# Fitting an antibody to a Bacillales post-transcriptional regulator

The site on this post-transcriptional regulator from Bacillales posed a problem of mixed chemistry. Greasy methionines, leucines and a valine lay along a helical surface among tyrosines, asparagines and aspartates, next to a largely polar loop. Covering such a surface can release water from the nonpolar groups, but any polar group buried along the way needs a new partner.

Target sequence: MPEHELMQCIEELCNSKAREFRMYGYENVTGEQVWACVSENYRRGWPRLNRLVNDIISLKANRFMNWLMLSVYKDDDDKNEKK

Starting antibody Fv: VH: DVQLQESGPSLVKPSQTLSLTCSVTGDSVTRQSWSWIRKFPGNRLEYMGFVLTNGVIFYNPSLKSRISITRDTSKNQYYLDLNSVTTEDTATYYCANVRLTYWGQGTLVTVSA VL: DIVLTQSPATLSVTPGNSVSLSCRASQSIGNYVHWYQQKSHESPRLLIKYASTRLSGIPSRFSGSGSGTDFTLSINSVETEDFGMYFCQQVRDVPFTFGGGTKLEIK

Predicted complex (target, then binder):
Amino acid sequence: MPEHELMQCIEELCNSKAREFRMYGYENVTGEQVWACVSENYRRGWPRLNRLVNDIISLKANRFMNWLMLSVYKDDDDKNEKK
Amino acid sequence: DVQLQESGPSLVKPSQTLSLTCSVTGDSVTRQSWSWIRKFPGNRLEYMGFVLTNGVIFYNPSLKSRISITRDTSKNQYYLDLNSVTTEDTATYYCANVRLTYWGQGTLVTVSA
Amino acid sequence: DIVLTQSPATLSVTPGNSVSLSCRASQSIGNYVHWYQQKSHESPRLLIKYASTRLSGIPSRFSGSGSGTDFTLSINSVETEDFGMYFCQQVRDVPFTFGGGTKLEIK
């Protein structure tokens, strides 16, 4: 599969997932945020296409929300470190 | 330490918009994620919605299309707007961070003709 | 929405005795349960996060247990300042729903 077709497929899947989350009541969710969440572990290497697609499609709102809330946990860690 | 304080009207008429302000001190309103919680008569708690530091917003489907949560960086405040209220919206309203470790003192809002 | 059912609605206890408060979820929520205390005219106070992790500053007489659908908050040797309302909350899926509360009162 040509690389540009792969990236377009990823973008479309992530935008569709973001729209699904917006229908659940999340506002301002973007496909870029969905991709950032899904691809967090891909820094060591990209998976096969079927797994990549499944990772996007199977992403649940609570998993995505937990990922987004990392900054809240980092703030607690920062406060603890300052002591 | 982070401190939160609600302000707004204590009495709102049916069909009007309930508007509340949460004033944040001890941290920037954009550095944390914030929520609105309400407690009905009879001790039922409801998580109304939240705004995250990156701007993502969640609204409880039970409040669909009636609720809006916004922030104002220059005033270090965030807001609740609840449209088209009825007597069933009478509750004590709390501002809090998303993880509910910091709470305002709460403000009772009565919806009555 | 995930429904949390707390029991009993009211629990009367003599200071010094131990109690257990129940919270049941309508579906499995792993350990994604928080417990709050709310005294009269005060805001809720987070006691236990993720079923069993006590927050800093919370007395060791408070403990939480359970996973899946059944969760318990235990108060060992209740003190007079412990009387008030106790709520569980699920944090598995939005909206994060609360139980109906248990009132802990003096016998």

All structures were predicted, and computation rather than experiment decided whether each change helped, hurt or made no difference. Binder residues are marked VH or VL and numbered sequentially along each chain, without an antibody numbering scheme. Each mutant was compared with its parent, the best design up to that point.

## CDR-H2 and CDR-L3

VH V56Y with VL R92S/D93Q was computed to be unfavorable. The mutant added an aromatic ring to CDR-H2 and removed charges from CDR-L3. Neither it nor the starting design could be placed reliably on the target, so contacts could not explain the result.

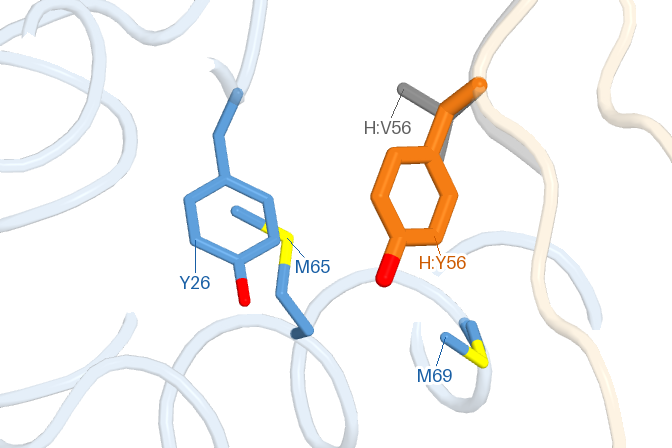
VH V56Y with the old binder overlaid on the new pose, showing the old side chain in gray, the new one in orange and target Y26, M65 and M69 in blue. The close-ups each come from a single predicted structure, whose polar contacts are dashed; the text follows the consensus of the predictions, so the two can differ.

## CDR-H3 and the helical surface

With VH R99T, the modelled interaction got stronger. A credible pose emerged, in which the CDR-H3 threonine rested against target Y73. A short, branched side chain probably suited this spot better than a long, charged one that is costly to bury. This mutant became the parent.

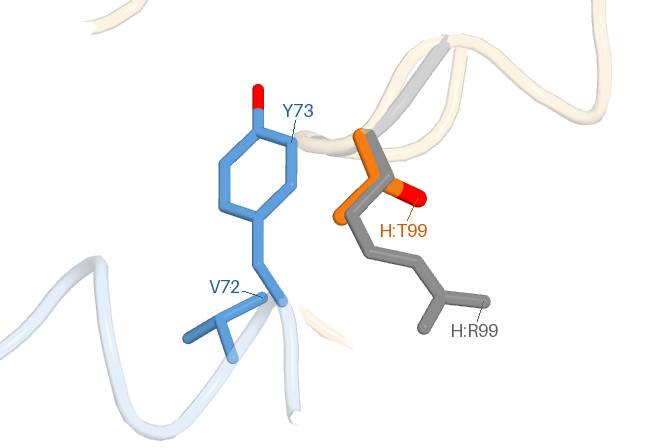
VH R99T beside target V72 and Y73, with the old binder overlaid on the new pose.

VH V98L was less likely to bind, by the model. The valine had nestled against target M69 and V72, whereas leucine left the placement of the antibody uncertain. Leucine reaches farther and branches later, so it may not have fitted this close to the helix. Valine stayed.

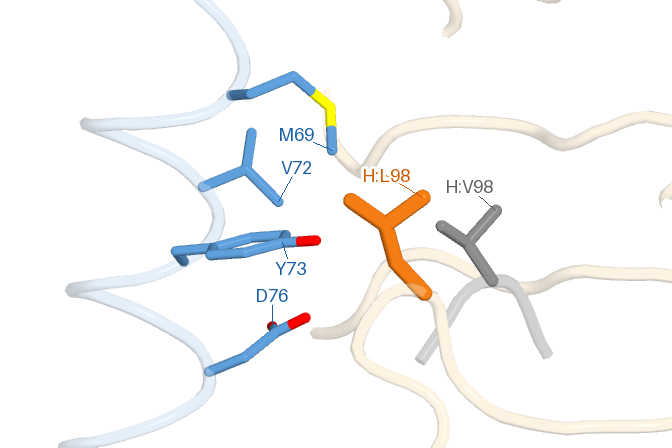
VH V98L with target M69, V72, Y73 and D76.

VH N54T/Y59W/T99I was inferior by the score and was dropped. VH I99 kept the contact with target Y73 and reached D76, and VH V56 gained target N28. However, VH W59 only grazed target Y24, G25 and Y26, where the tyrosine had leaned on E27, and VH T54 kept a faint touch on target Q33 but not L68. The backbone hydrogen bond between VH I57 and target E27 disappeared, as did the contact of VL D93 with target N62. Disturbed pairing with the target loop was a plausible cause, though no single change could be blamed.

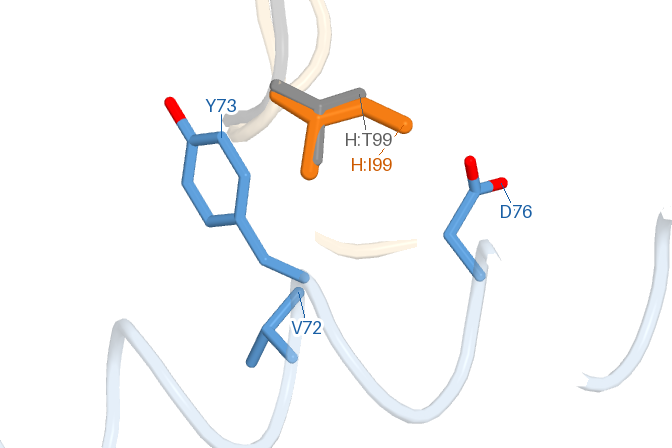
VH T99I near target V72, Y73 and D76, with the old binder overlaid on the new pose.

## The light chain and the heavy-chain loops

VL L55I left the modelled interaction about the same and was not kept. Neither isomer made lasting contact with the target from this CDR-L2 position. VL D93 again let go of target N62, suggesting that this contact mattered little.

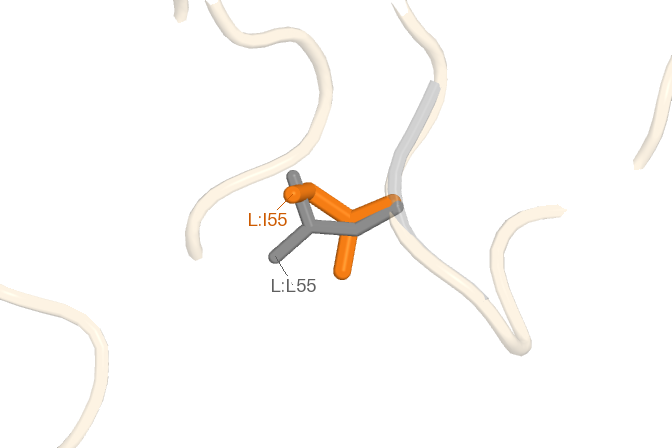
VL L55I with the old binder overlaid on the new pose and no target residue close enough to draw.

The modelled interaction got weaker with VH V56L and VL V91N/V94N, and the parent stood. VL V94 had lain against target M65 and made a backbone hydrogen bond to N66, and asparagine did neither. VH L56 held target M65 and L68 but lost V29, while VH L52 came away from target L68. VL N91 stayed on target Y73 and added a hydrogen bond to it, which apparently could not offset the losses.

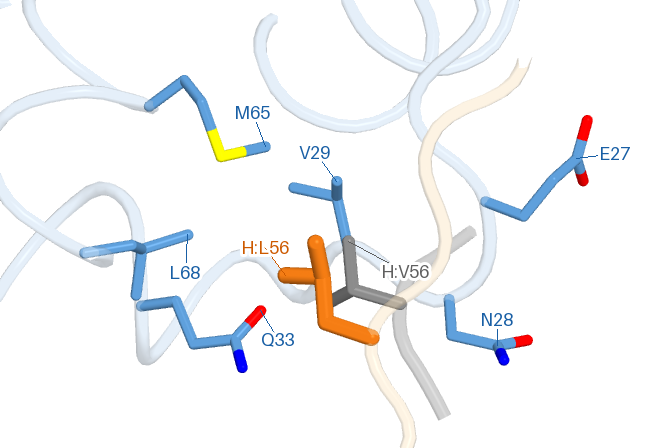
VH V56L among target E27, N28, V29, Q33, M65 and L68.

VH T99G was computed to be strongly unfavorable. The threonine's contact with target Y73 gave way to a complex with no dependable pose. Glycine offers no side chain and loosens the backbone, so the earlier gain probably reflected what threonine supplied as well as the removal of arginine. Threonine was retained.

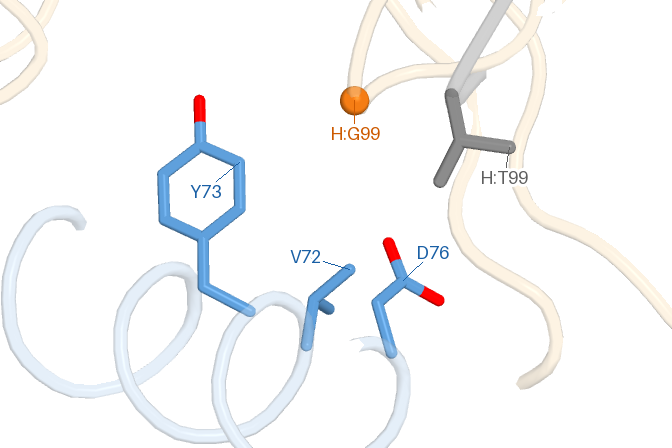
VH T99G with target V72, Y73 and D76.

VH Y59F with VL N31S/V91I was superior by the score, and all three changes were carried forward. VL I91 met target Y73 as valine had, but with more nonpolar surface to offer. VH F59 gave up the tyrosine's contact with target E27, and VL position 31 had no stable contact before or after. Elsewhere, VL Y50 gained packing and a hydrogen bond with target D77, VL D93 shifted from target N62 to N66, and VL R92 lost its backbone hydrogen bond to target N66. The light chain may have sat better on the helix, but the changes were not tested separately.

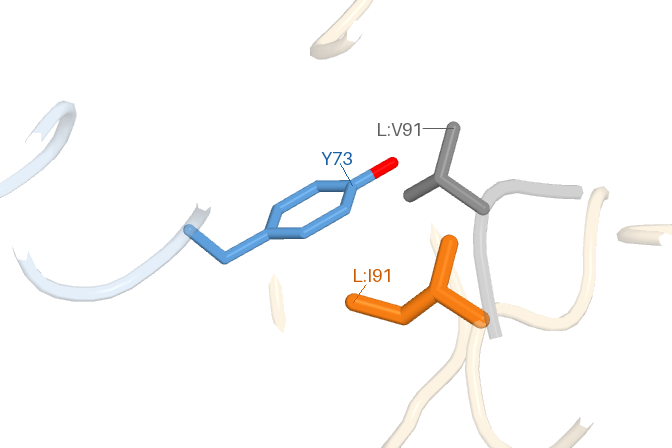
VL V91I beside target Y73.

## Around the target's methionines

VH F58Y was computed to be neutral, so the parent kept phenylalanine. The original ring touched target Y26, and tyrosine touched both Y26 and M65. The added contact brought no clear benefit in this parent.

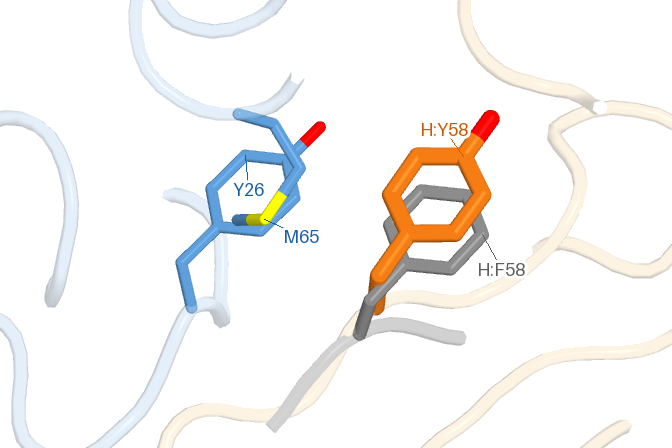
VH F58Y with target Y26 and M65.

VL F96P was more likely to bind, by the model, and became the parent. Phenylalanine had spanned target M69 and Y73, while proline met only M69. The heavy chain also adjusted: VH S33 gained target V72, and VH F59 gained target G25 and Y26. Meanwhile VH F50, L52 and V98 lost target M65, V72 and M69, respectively. Proline may have stiffened CDR-L3, or its smaller size may have let the Fv settle differently.

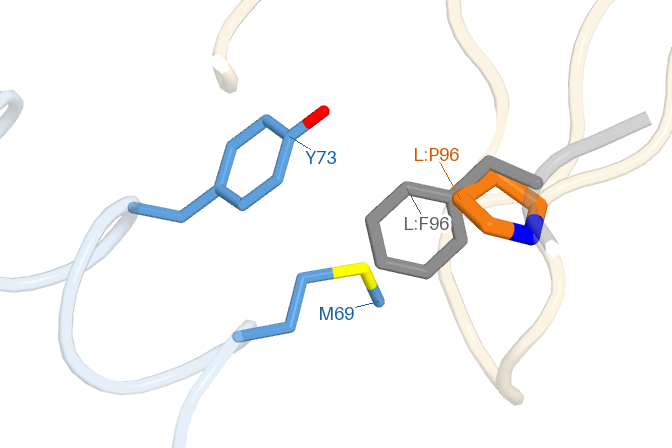
VL F96P with target M69 and Y73.

## CDR-H2 and its surroundings

VH T53S made no appreciable difference to the score and was set aside. Neither residue engaged the target steadily, which fitted the small effect of losing a methyl group.

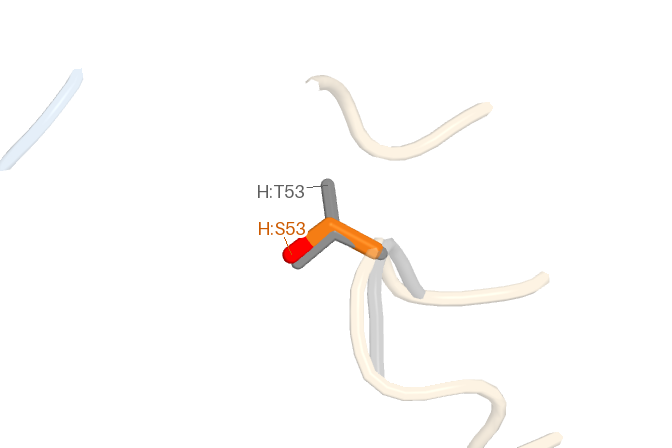
VH T53S, with no target residue near enough to show.

With VH S33N/F58I and VL D93P, the modelled interaction got much weaker. VH N33 kept target V72 and added a hydrogen bond to D76, and VH I58 added target M69 to Y26 and M65. VH L52 and V98 also gained target V72 and Y73, respectively. Against that, VL P93 only brushed target N66, where aspartate had brushed M69 too. VH V56 lost target M65, VH T99 lost target V72, and VL R92 lost the backbone hydrogen bond to target N66 that the parent had regained. Proline may have distorted CDR-L3, or the aromatic ring may have been missed, but the contacts did not explain so large a drop. None of the changes was kept.

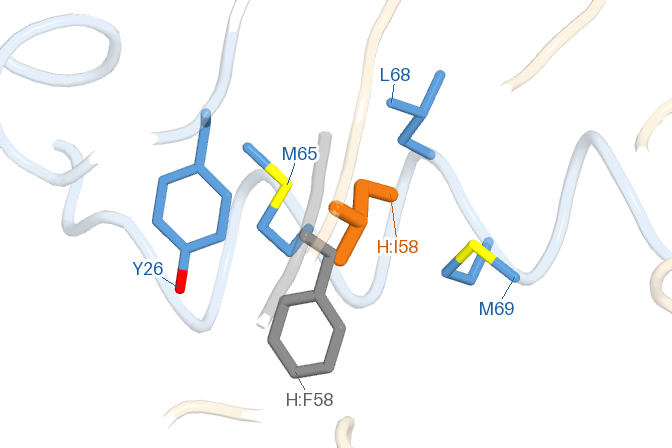
VH F58I with target Y26, M65, L68 and M69.

VH V56S was inferior by the score, so valine remained. It had bridged the target's loop and helix, touching N28, V29, M65 and L68. Serine traded all of that for hydrogen bonds to target Q33 and the backbone of N28. Such bonds largely replace ones already made with water, and they probably could not repay the lost nonpolar burial.

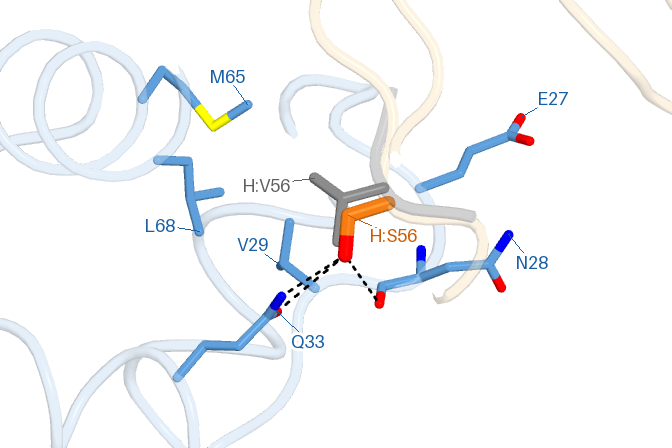
VH V56S among target E27, N28, V29, Q33, M65 and L68.

VH L52Y/F59I with VL D93T was about as likely to bind as the parent, by the model, and was not adopted. VH Y52 added target V72 to L68, and VH N54 gained hydrogen bonds to target Q33 and the N28 backbone. In exchange, VH I59 lost target G25 and Y26, VH F58 lost target Y26, and VH I57 lost both its packing and its backbone pairing with target E27. VL T93 skimmed target N66 but no longer M69. Gains and losses seemed to cancel.

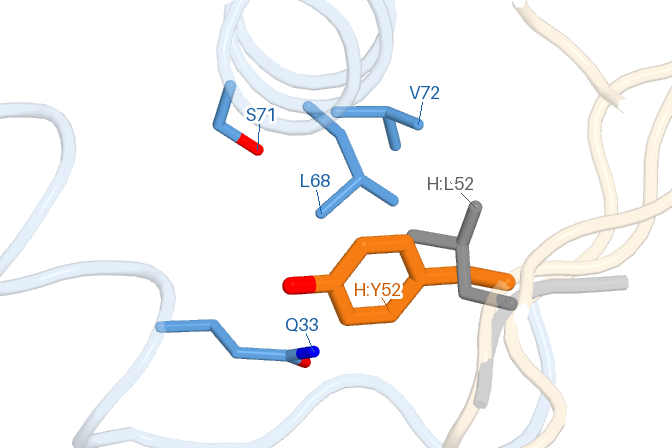
VH L52Y with target Q33, L68, S71 and V72.

## Beside target N66 and Y26

The modelled interaction held steady with VL R92Q, and the parent was unchanged. Both residues bonded to target N66 through the backbone, which probably explained why the side chain's charge mattered little.

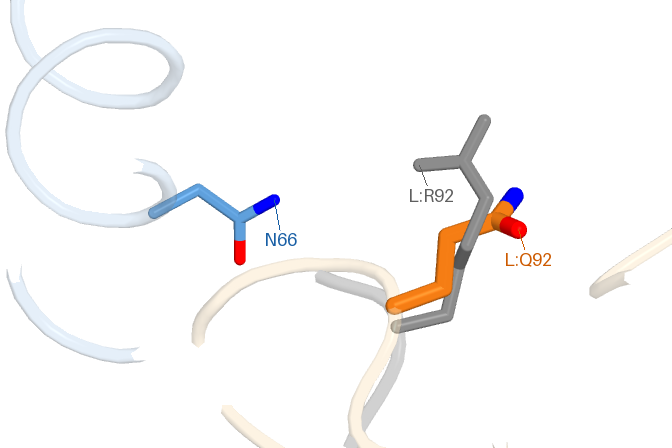
VL R92Q beside target N66.

VH F58Y, now made in the parent carrying VL P96, was computed to be favorable and was kept. Both rings lay against target Y26 and M65, and no hydrogen bond appeared for the new hydroxyl, so the contacts left the gain unexplained. Only VL F96P separated this parent from the one in which the same change had been neutral, suggesting that its value depended on how the Fv was seated.

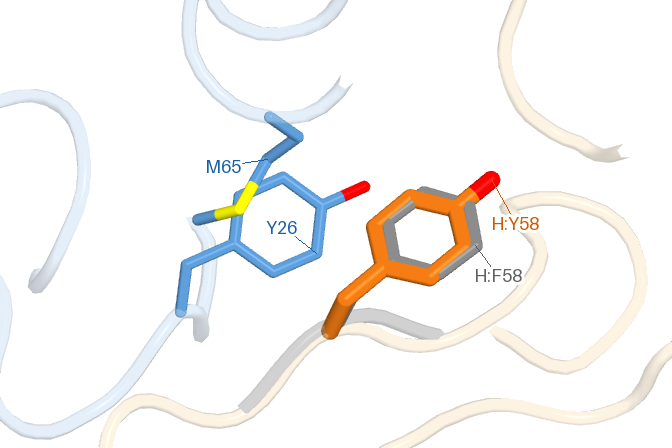
VH F58Y next to target Y26 and M65.

## The whole interface

The best design combined VH F58Y/Y59F/R99T with VL N31S/V91I/F96P. It was far superior to the start by the score, and its interface was predicted with confidence.

Final sequences: VH: DVQLQESGPSLVKPSQTLSLTCSVTGDSVTRQSWSWIRKFPGNRLEYMGFVLTNGVIYFNPSLKSRISITRDTSKNQYYLDLNSVTTEDTATYYCANVTLTYWGQGTLVTVSA VL: DIVLTQSPATLSVTPGNSVSLSCRASQSIGSYVHWYQQKSHESPRLLIKYASTRLSGIPSRFSGSGSGTDFTLSINSVETEDFGMYFCQQIRDVPPTFGGGTKLEIK

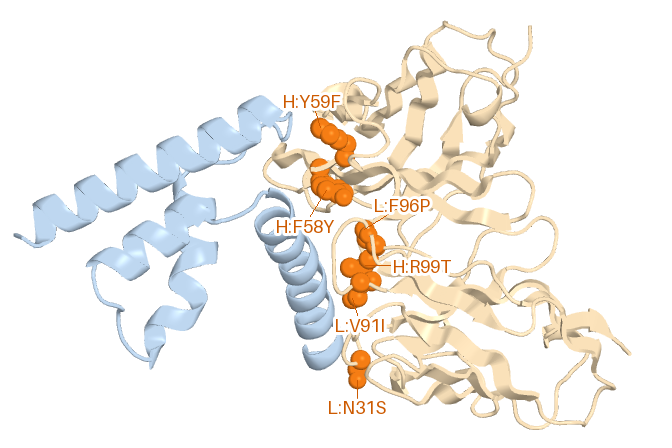
The final complex, with the target in pale blue, the binder in pale orange and side chains that differ from the start as orange spheres.

On the target helix, the predictions favored compact, mostly nonpolar side chains: VH V98 and T99 on target V72, VH T99 and VL I91 on target Y73, and VL V94 and P96 on target M69. Along the target loop, they favored VH V56 bridging target V29 and M65, with aromatic rings at VH 58 and 59 against target Y26. Backbone hydrogen bonds tied VH G55, I57 and F59 to that loop, and VL R92 and V94 to target N66. Target D77 was met by a salt bridge from VL K49 and a hydrogen bond from VL Y50, though neither position was varied.

The single changes argued against arginine or glycine at VH 99, leucine at VH 98 and serine at VH 56. Tryptophan at VH 59, proline at VL 93 and asparagine at VL 94 were suspect only as parts of combined mutants, while VH 53, VL 55 and VL 92 tolerated the changes tried. Overall, the predictions favored close-fitting nonpolar packing over new hydrogen bonds gained at its expense.